Engineer: The target is the bacterial tellurite resistance protein TehB, with this sequence: MHRVTLPDGLVEGRTTPWFTSDTVPSRLLNDHSTTCWAALRVAAGTVHFTESEGESPRNLVVSAGGDLIIVPHVKHSVSFSDDVEFAITMYVTPGNDTSLDQPAFADD

The minibinder starts as: STPAERAANRGLRLLKMAMARVVEMLDRGETPDREAMRGRLGPASDETFADFDRIFAAEMRRRQ

Every structure here is computed, and every gain or loss in binding is a prediction rather than a measurement. What does E47S do to the binder?

Analyst: It ranks worse than the starting design, which remains the template. The change replaces an acidic side chain in helix 3 with a small polar one. Neither version has a reliable placement on the target, so there are no contacts to explain the result.

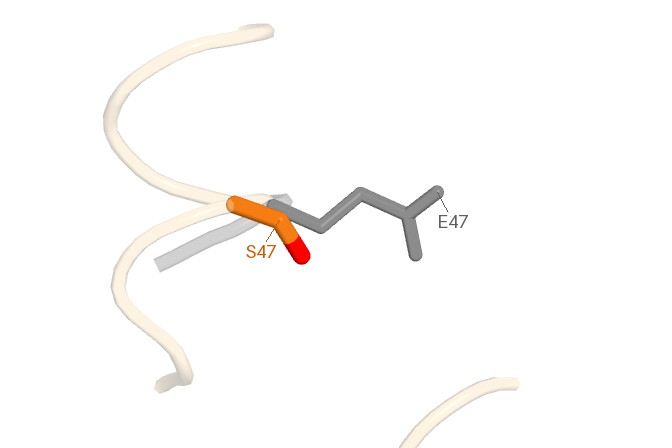
E47S, with the old binder overlaid on the new pose, the old side chain gray and the new one orange; target residues would be blue, but none is close enough to draw. The close-ups each come from a single predicted structure, whose polar contacts are dashed; only those that persist from model to model count as bonds in the text.

Engineer: What about I55L, also in helix 3?

Analyst: That is a poorer predicted binder. Leucine keeps the size and hydrophobic character of isoleucine but moves the branch point. The binding position stays uncertain, so I can't tie the result to packing.

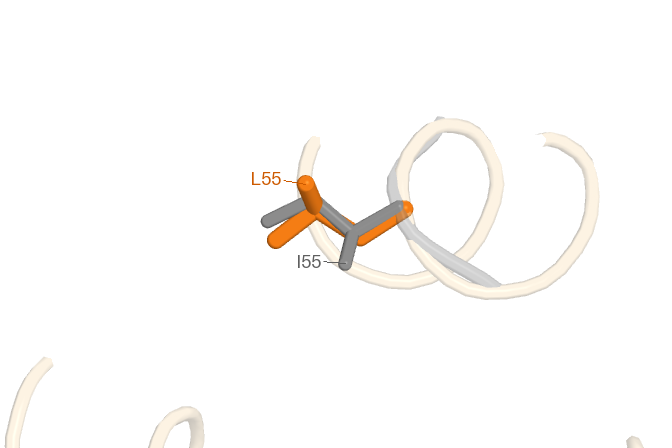
I55L, with the old binder overlaid on the new pose and no target residue near enough to show.

Engineer: And E5A, in helix 1?

Analyst: The design ranks lower. Alanine removes a negative charge and generally suits a helix, but the binder still finds no definite site on the target.

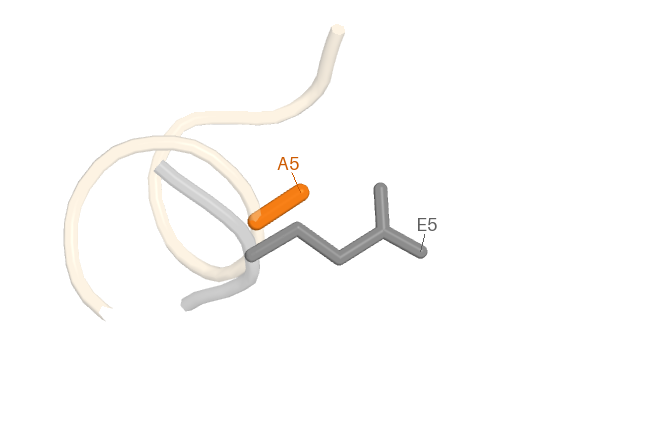
E5A after superposing the old binder on the new pose, with no target residue in drawing range.

Engineer: How does R54G fare?

Analyst: It is predicted to weaken binding. Glycine strips the side chain from this helix 3 position and tends to loosen helices, though without a dependable complex that is only a possible cause.

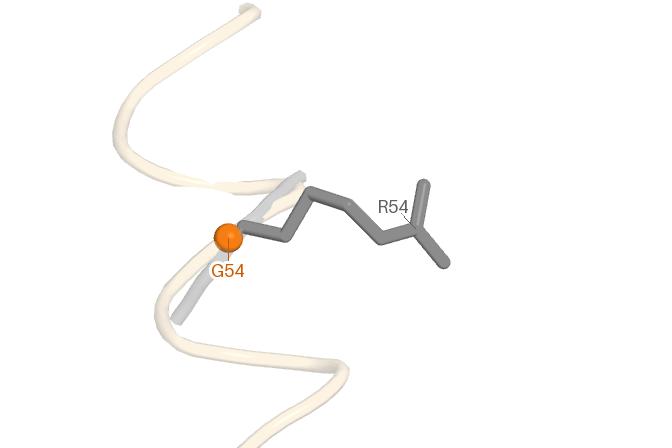
R54G, with the old binder laid over the new pose and no target residue close enough to appear.

Engineer: Suppose that position takes valine, R54V.

Analyst: This also ranks worse than the template. A short, branched hydrophobic group replaces the long, charged arginine, and the docking remains unresolved.

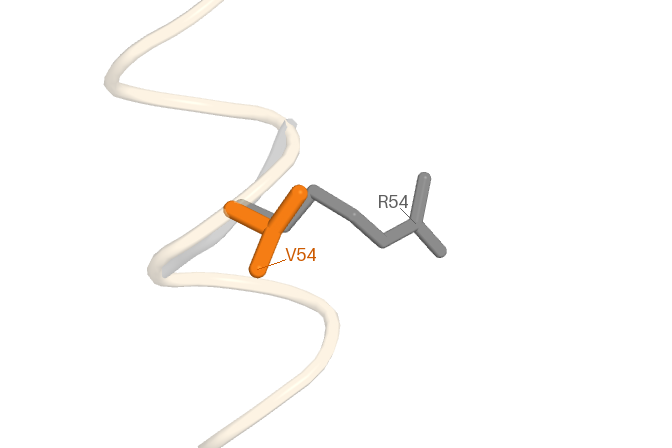
R54V, with the old binder aligned to the new pose and no target residue near enough to draw.

Engineer: What happens with A8Y?

Analyst: It gives a poorer predicted binder. Tyrosine adds a large aromatic ring to helix 1, but no trustworthy interface forms, so I can't say what the ring meets.

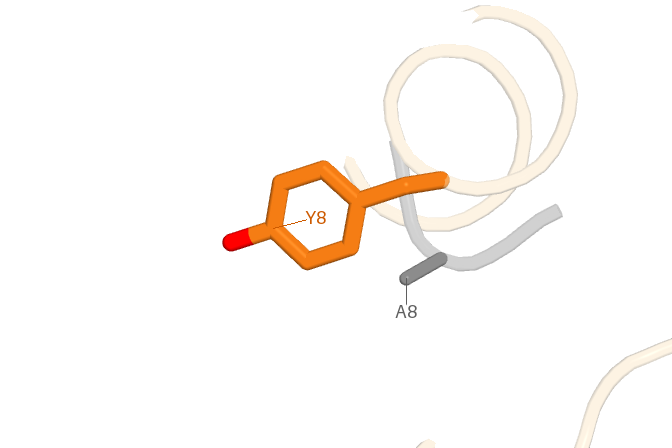
A8Y, with the old binder superposed on the new pose and no target residue within drawing range.

Engineer: And an aromatic ring in helix 3, with R54F?

Analyst: The ranking is lower. Phenylalanine keeps some of arginine's bulk without its charge or hydrogen bonding, and the binder's placement is still unsettled.

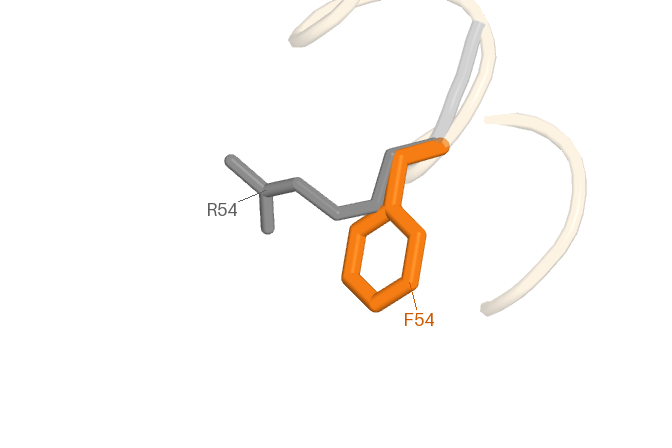
R54F, with the old binder overlaid on the new pose and no target residue close enough to include.

Engineer: Next door, what does I55Y do?

Analyst: It is predicted to weaken binding. The side chain grows and gains a hydroxyl, but neither model offers contacts solid enough to interpret.

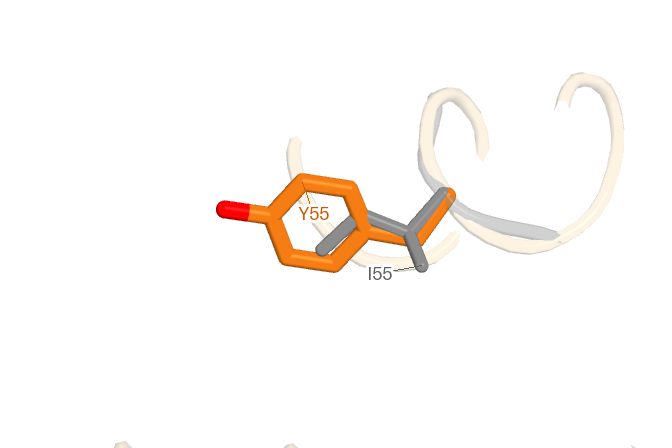
I55Y after aligning the old binder to the new pose, with no target residue near enough to show.

Engineer: How about R54N?

Analyst: It ranks worse, again without a reliable binding position. Glycine, valine, phenylalanine and asparagine all trail arginine here, which suggests that its length, charge or helix preference matters. The starting design is still the template.

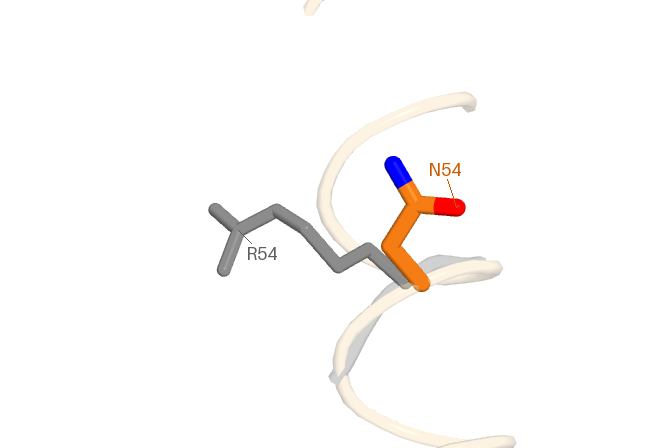
R54N, with the old binder laid over the new pose and no target residue in range to be drawn.

Engineer: What does K16Y do, in helix 1?

Analyst: It ranks far higher and becomes the template. With lysine the binder has no settled site, whereas its Tyr16 rests against the target's Thr16, Phe19, Ile88 and Met90. That patch is largely nonpolar, so a plausible reading is that it accepts an aromatic ring much more readily than a positive charge.

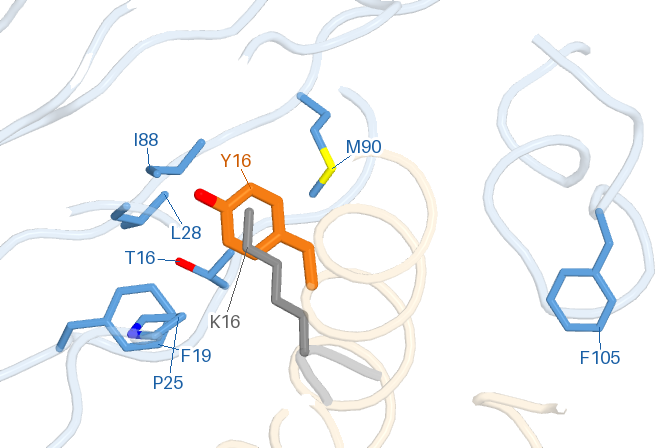
K16Y among the target's Thr16, Phe19, Ile88 and Met90.

Engineer: On that template, what about R13H, one helical turn away?

Analyst: The design is a poorer predicted binder, so the change is dropped. The binder's Arg13 only grazes the target's Thr35, Leu100, Ala104 and Ala106. Histidine lies against the target's Pro103 and Ala104, and the binder's Met17 picks up the target's Ser99. These added contacts don't explain the lower rank.

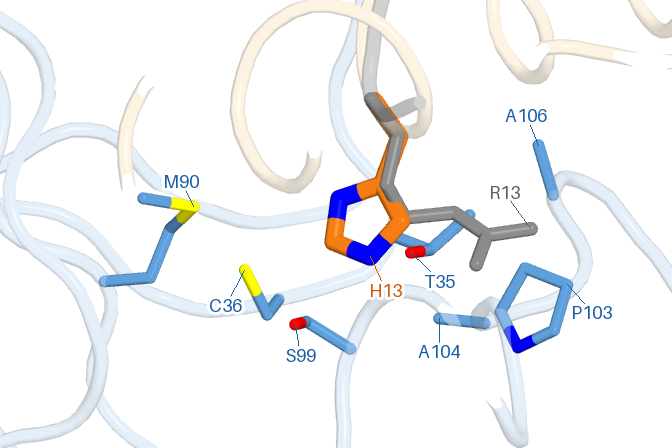
R13H near the target's Thr35, Ser99, Pro103, Ala104 and Ala106.

Engineer: And R13Q at the same position?

Analyst: That is predicted to strengthen binding, and it is carried forward alongside K16Y. In place of arginine's glancing contacts, glutamine settles against the target's Thr34, while the binder's Tyr16 gains contact with the target's Leu28. Since histidine ranks worse, shortening the side chain or removing its charge isn't enough. A flexible, neutral amide may simply fit better than either the long arginine or a rigid ring.

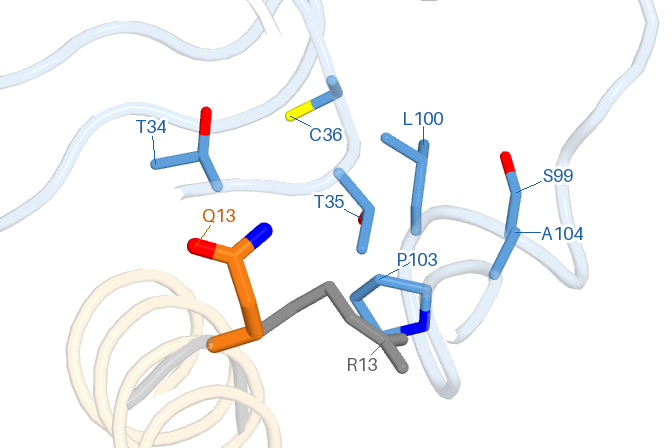
R13Q beside the target's Thr34, Thr35, Leu100, Pro103 and Ala104.

Engineer: What comes of L12F, also in helix 1?

Analyst: It ranks lower, and the template keeps leucine. The binder's Leu12 sits against the target's Pro25, Arg27, Leu28 and His32. Phenylalanine keeps the first three but trades His32 for Phe105.

Elsewhere, the binder's Asn9 and Gln13 gain hydrogen bonds to the target's backbone at Ala106 and Ala104 respectively, and its Tyr16 also meets that Ala104. However, Asn9 loses its hydrogen bonds to the target's Ser33, and the binder's Glu5 loses a salt bridge to the target's Lys75. The larger ring may disturb how the helix sits, though such mixed gains and losses give no clear cause.

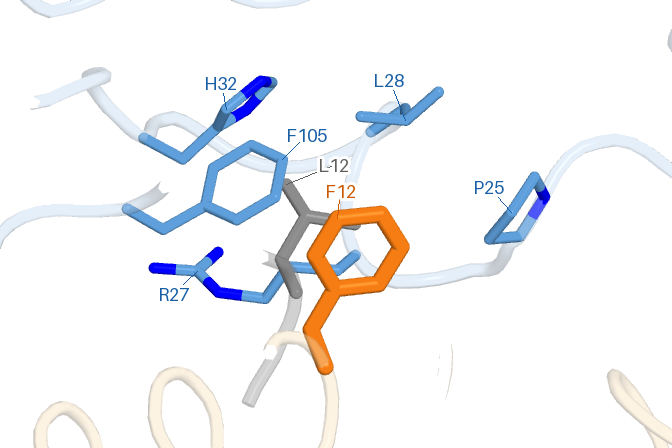
L12F with the target's Pro25, Arg27, Leu28, His32 and Phe105.

Engineer: Back in helix 3, how does I55S do?

Analyst: It is a far poorer predicted binder and isn't kept. The binder's Ile55 nestles against the target's Thr23 and Pro25. Serine gives up that packing for a hydrogen bond to the backbone of Thr23, and the binder's Arg54 loses its hydrogen bond to the backbone of the target's Val24. A small polar group probably can't replace the nonpolar surface that covers this loop.

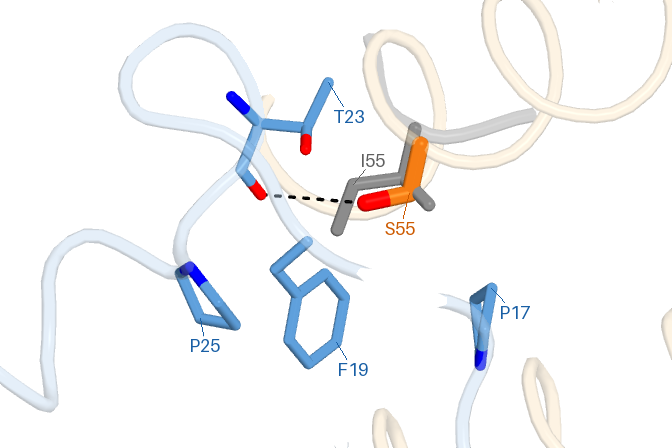
I55S by the target's Pro17, Phe19, Thr23 and Pro25.

Engineer: What does I55L do on the current template?

Analyst: It ranks far worse, so isoleucine stays. Leucine still touches the target's Thr23 but contacts Phe19 instead of Pro25. In helix 1, the binder's Glu5 and Asn9 lose their links to the target's Lys75 and Ser33. With serine and leucine both well behind, I infer that the site needs isoleucine's particular shape as well as its hydrophobicity.

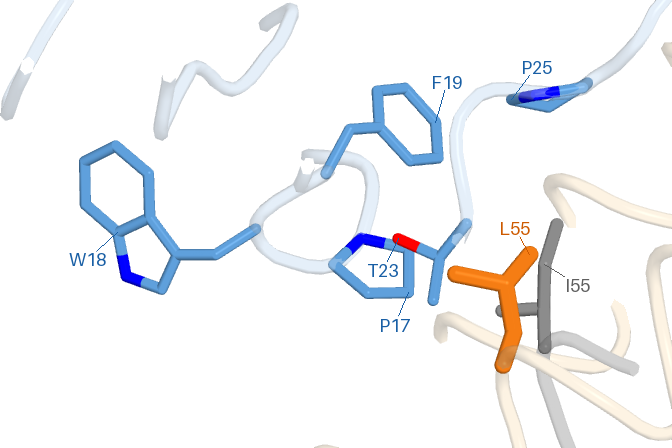
I55L next to the target's Pro17, Trp18, Phe19, Thr23 and Pro25.

Engineer: And L15R, in helix 1?

Analyst: It is predicted to weaken binding greatly, and the template is unchanged. The binder's Leu15 lies on the target's Pro25. With arginine, the binder shifts and the new side chain forms a salt bridge with the target's Glu85. The binder's Ala8 and Asn9 both lose the target's Arg27, and its Glu5 loses the target's Lys75. The charge seems ill suited to the proline surface, and the new ion pair apparently doesn't repay the displacement.

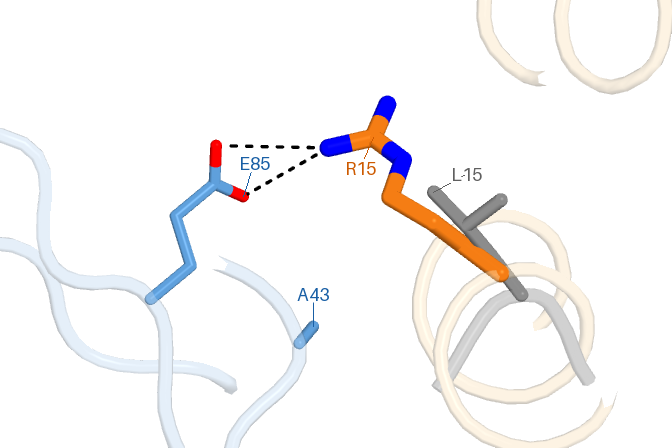
L15R with the target's Ala43 and Glu85, the old binder overlaid on the new pose.

Engineer: What happens with Y16E?

Analyst: The design is a far better predicted binder and becomes the template. The binder's Tyr16 covers the target's Thr16, Phe19, Leu28, Ile88 and Met90. Glutamate keeps Met90, adds Phe105 and forms a salt bridge with the target's Arg14.

The binder also shifts. Its Asn9 meets the target's Asp107, its Leu12 reaches the target's Phe105, and its Gln13 hydrogen-bonds to that phenylalanine's backbone. The links from the binder's Glu5 and Asn9 to the target's Lys75 and Ser33 disappear, so they seem dispensable in this arrangement.

Charge could explain the order at position 16: lysine would be repelled by the target's Arg14, tyrosine avoids that penalty while packing, and glutamate turns it into attraction. The repositioning may contribute too.

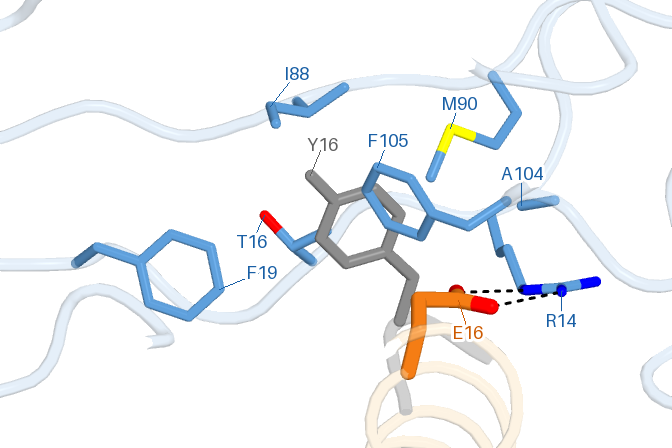
Y16E among the target's Arg14, Thr16, Phe19, Ile88, Met90 and Phe105.

Engineer: Which design ranks highest overall?

Analyst: That one, which differs from the start by R13Q+K16E. It ranks far above the starting design and has a confidently predicted interface. Its sequence is: STPAERAANRGLQLLEMAMARVVEMLDRGETPDREAMRGRLGPASDETFADFDRIFAAEMRRRQ

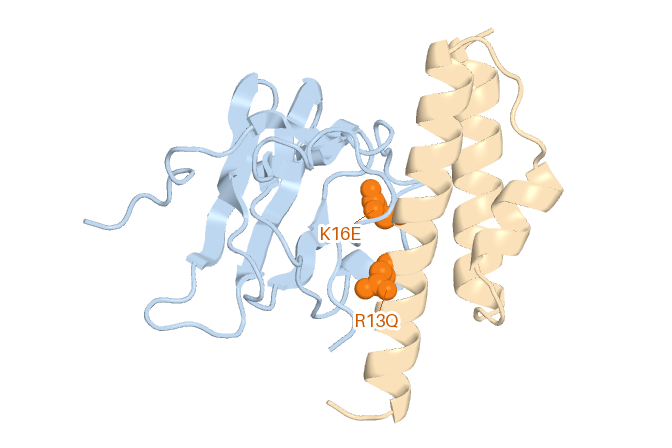
The whole final complex, with the target pale blue, the binder pale orange and the side chains that differ from the start as orange spheres.

Engineer: So what does this target want from a binder?

Analyst: The predictions favor a helix 1 with glutamate at position 16, facing the target's Arg14, and glutamine at 13, bonding to the backbone of the target's Phe105. They also favor leucines at 12 and 15, the first against the target's Arg27, Leu28, His32 and Phe105, and the second on its Pro25.

In helix 3, they favor isoleucine at 55, which in the final model covers the target's Pro17, Phe19, Thr23 and Pro25. Beside it, the binder's Arg54 hydrogen-bonds to the backbone of the target's Asp22, although its replacements are compared only in designs with uncertain placement. The binder's Asn9, Arg21 and Asp51 add polar links to the target's Arg27, Asp101 and Ser26 respectively, but no change tests those positions.

The predictions argue against a positive charge at binder positions 15 or 16, a bulky ring at 12, histidine or arginine at 13, and either serine or the seemingly conservative leucine at 55.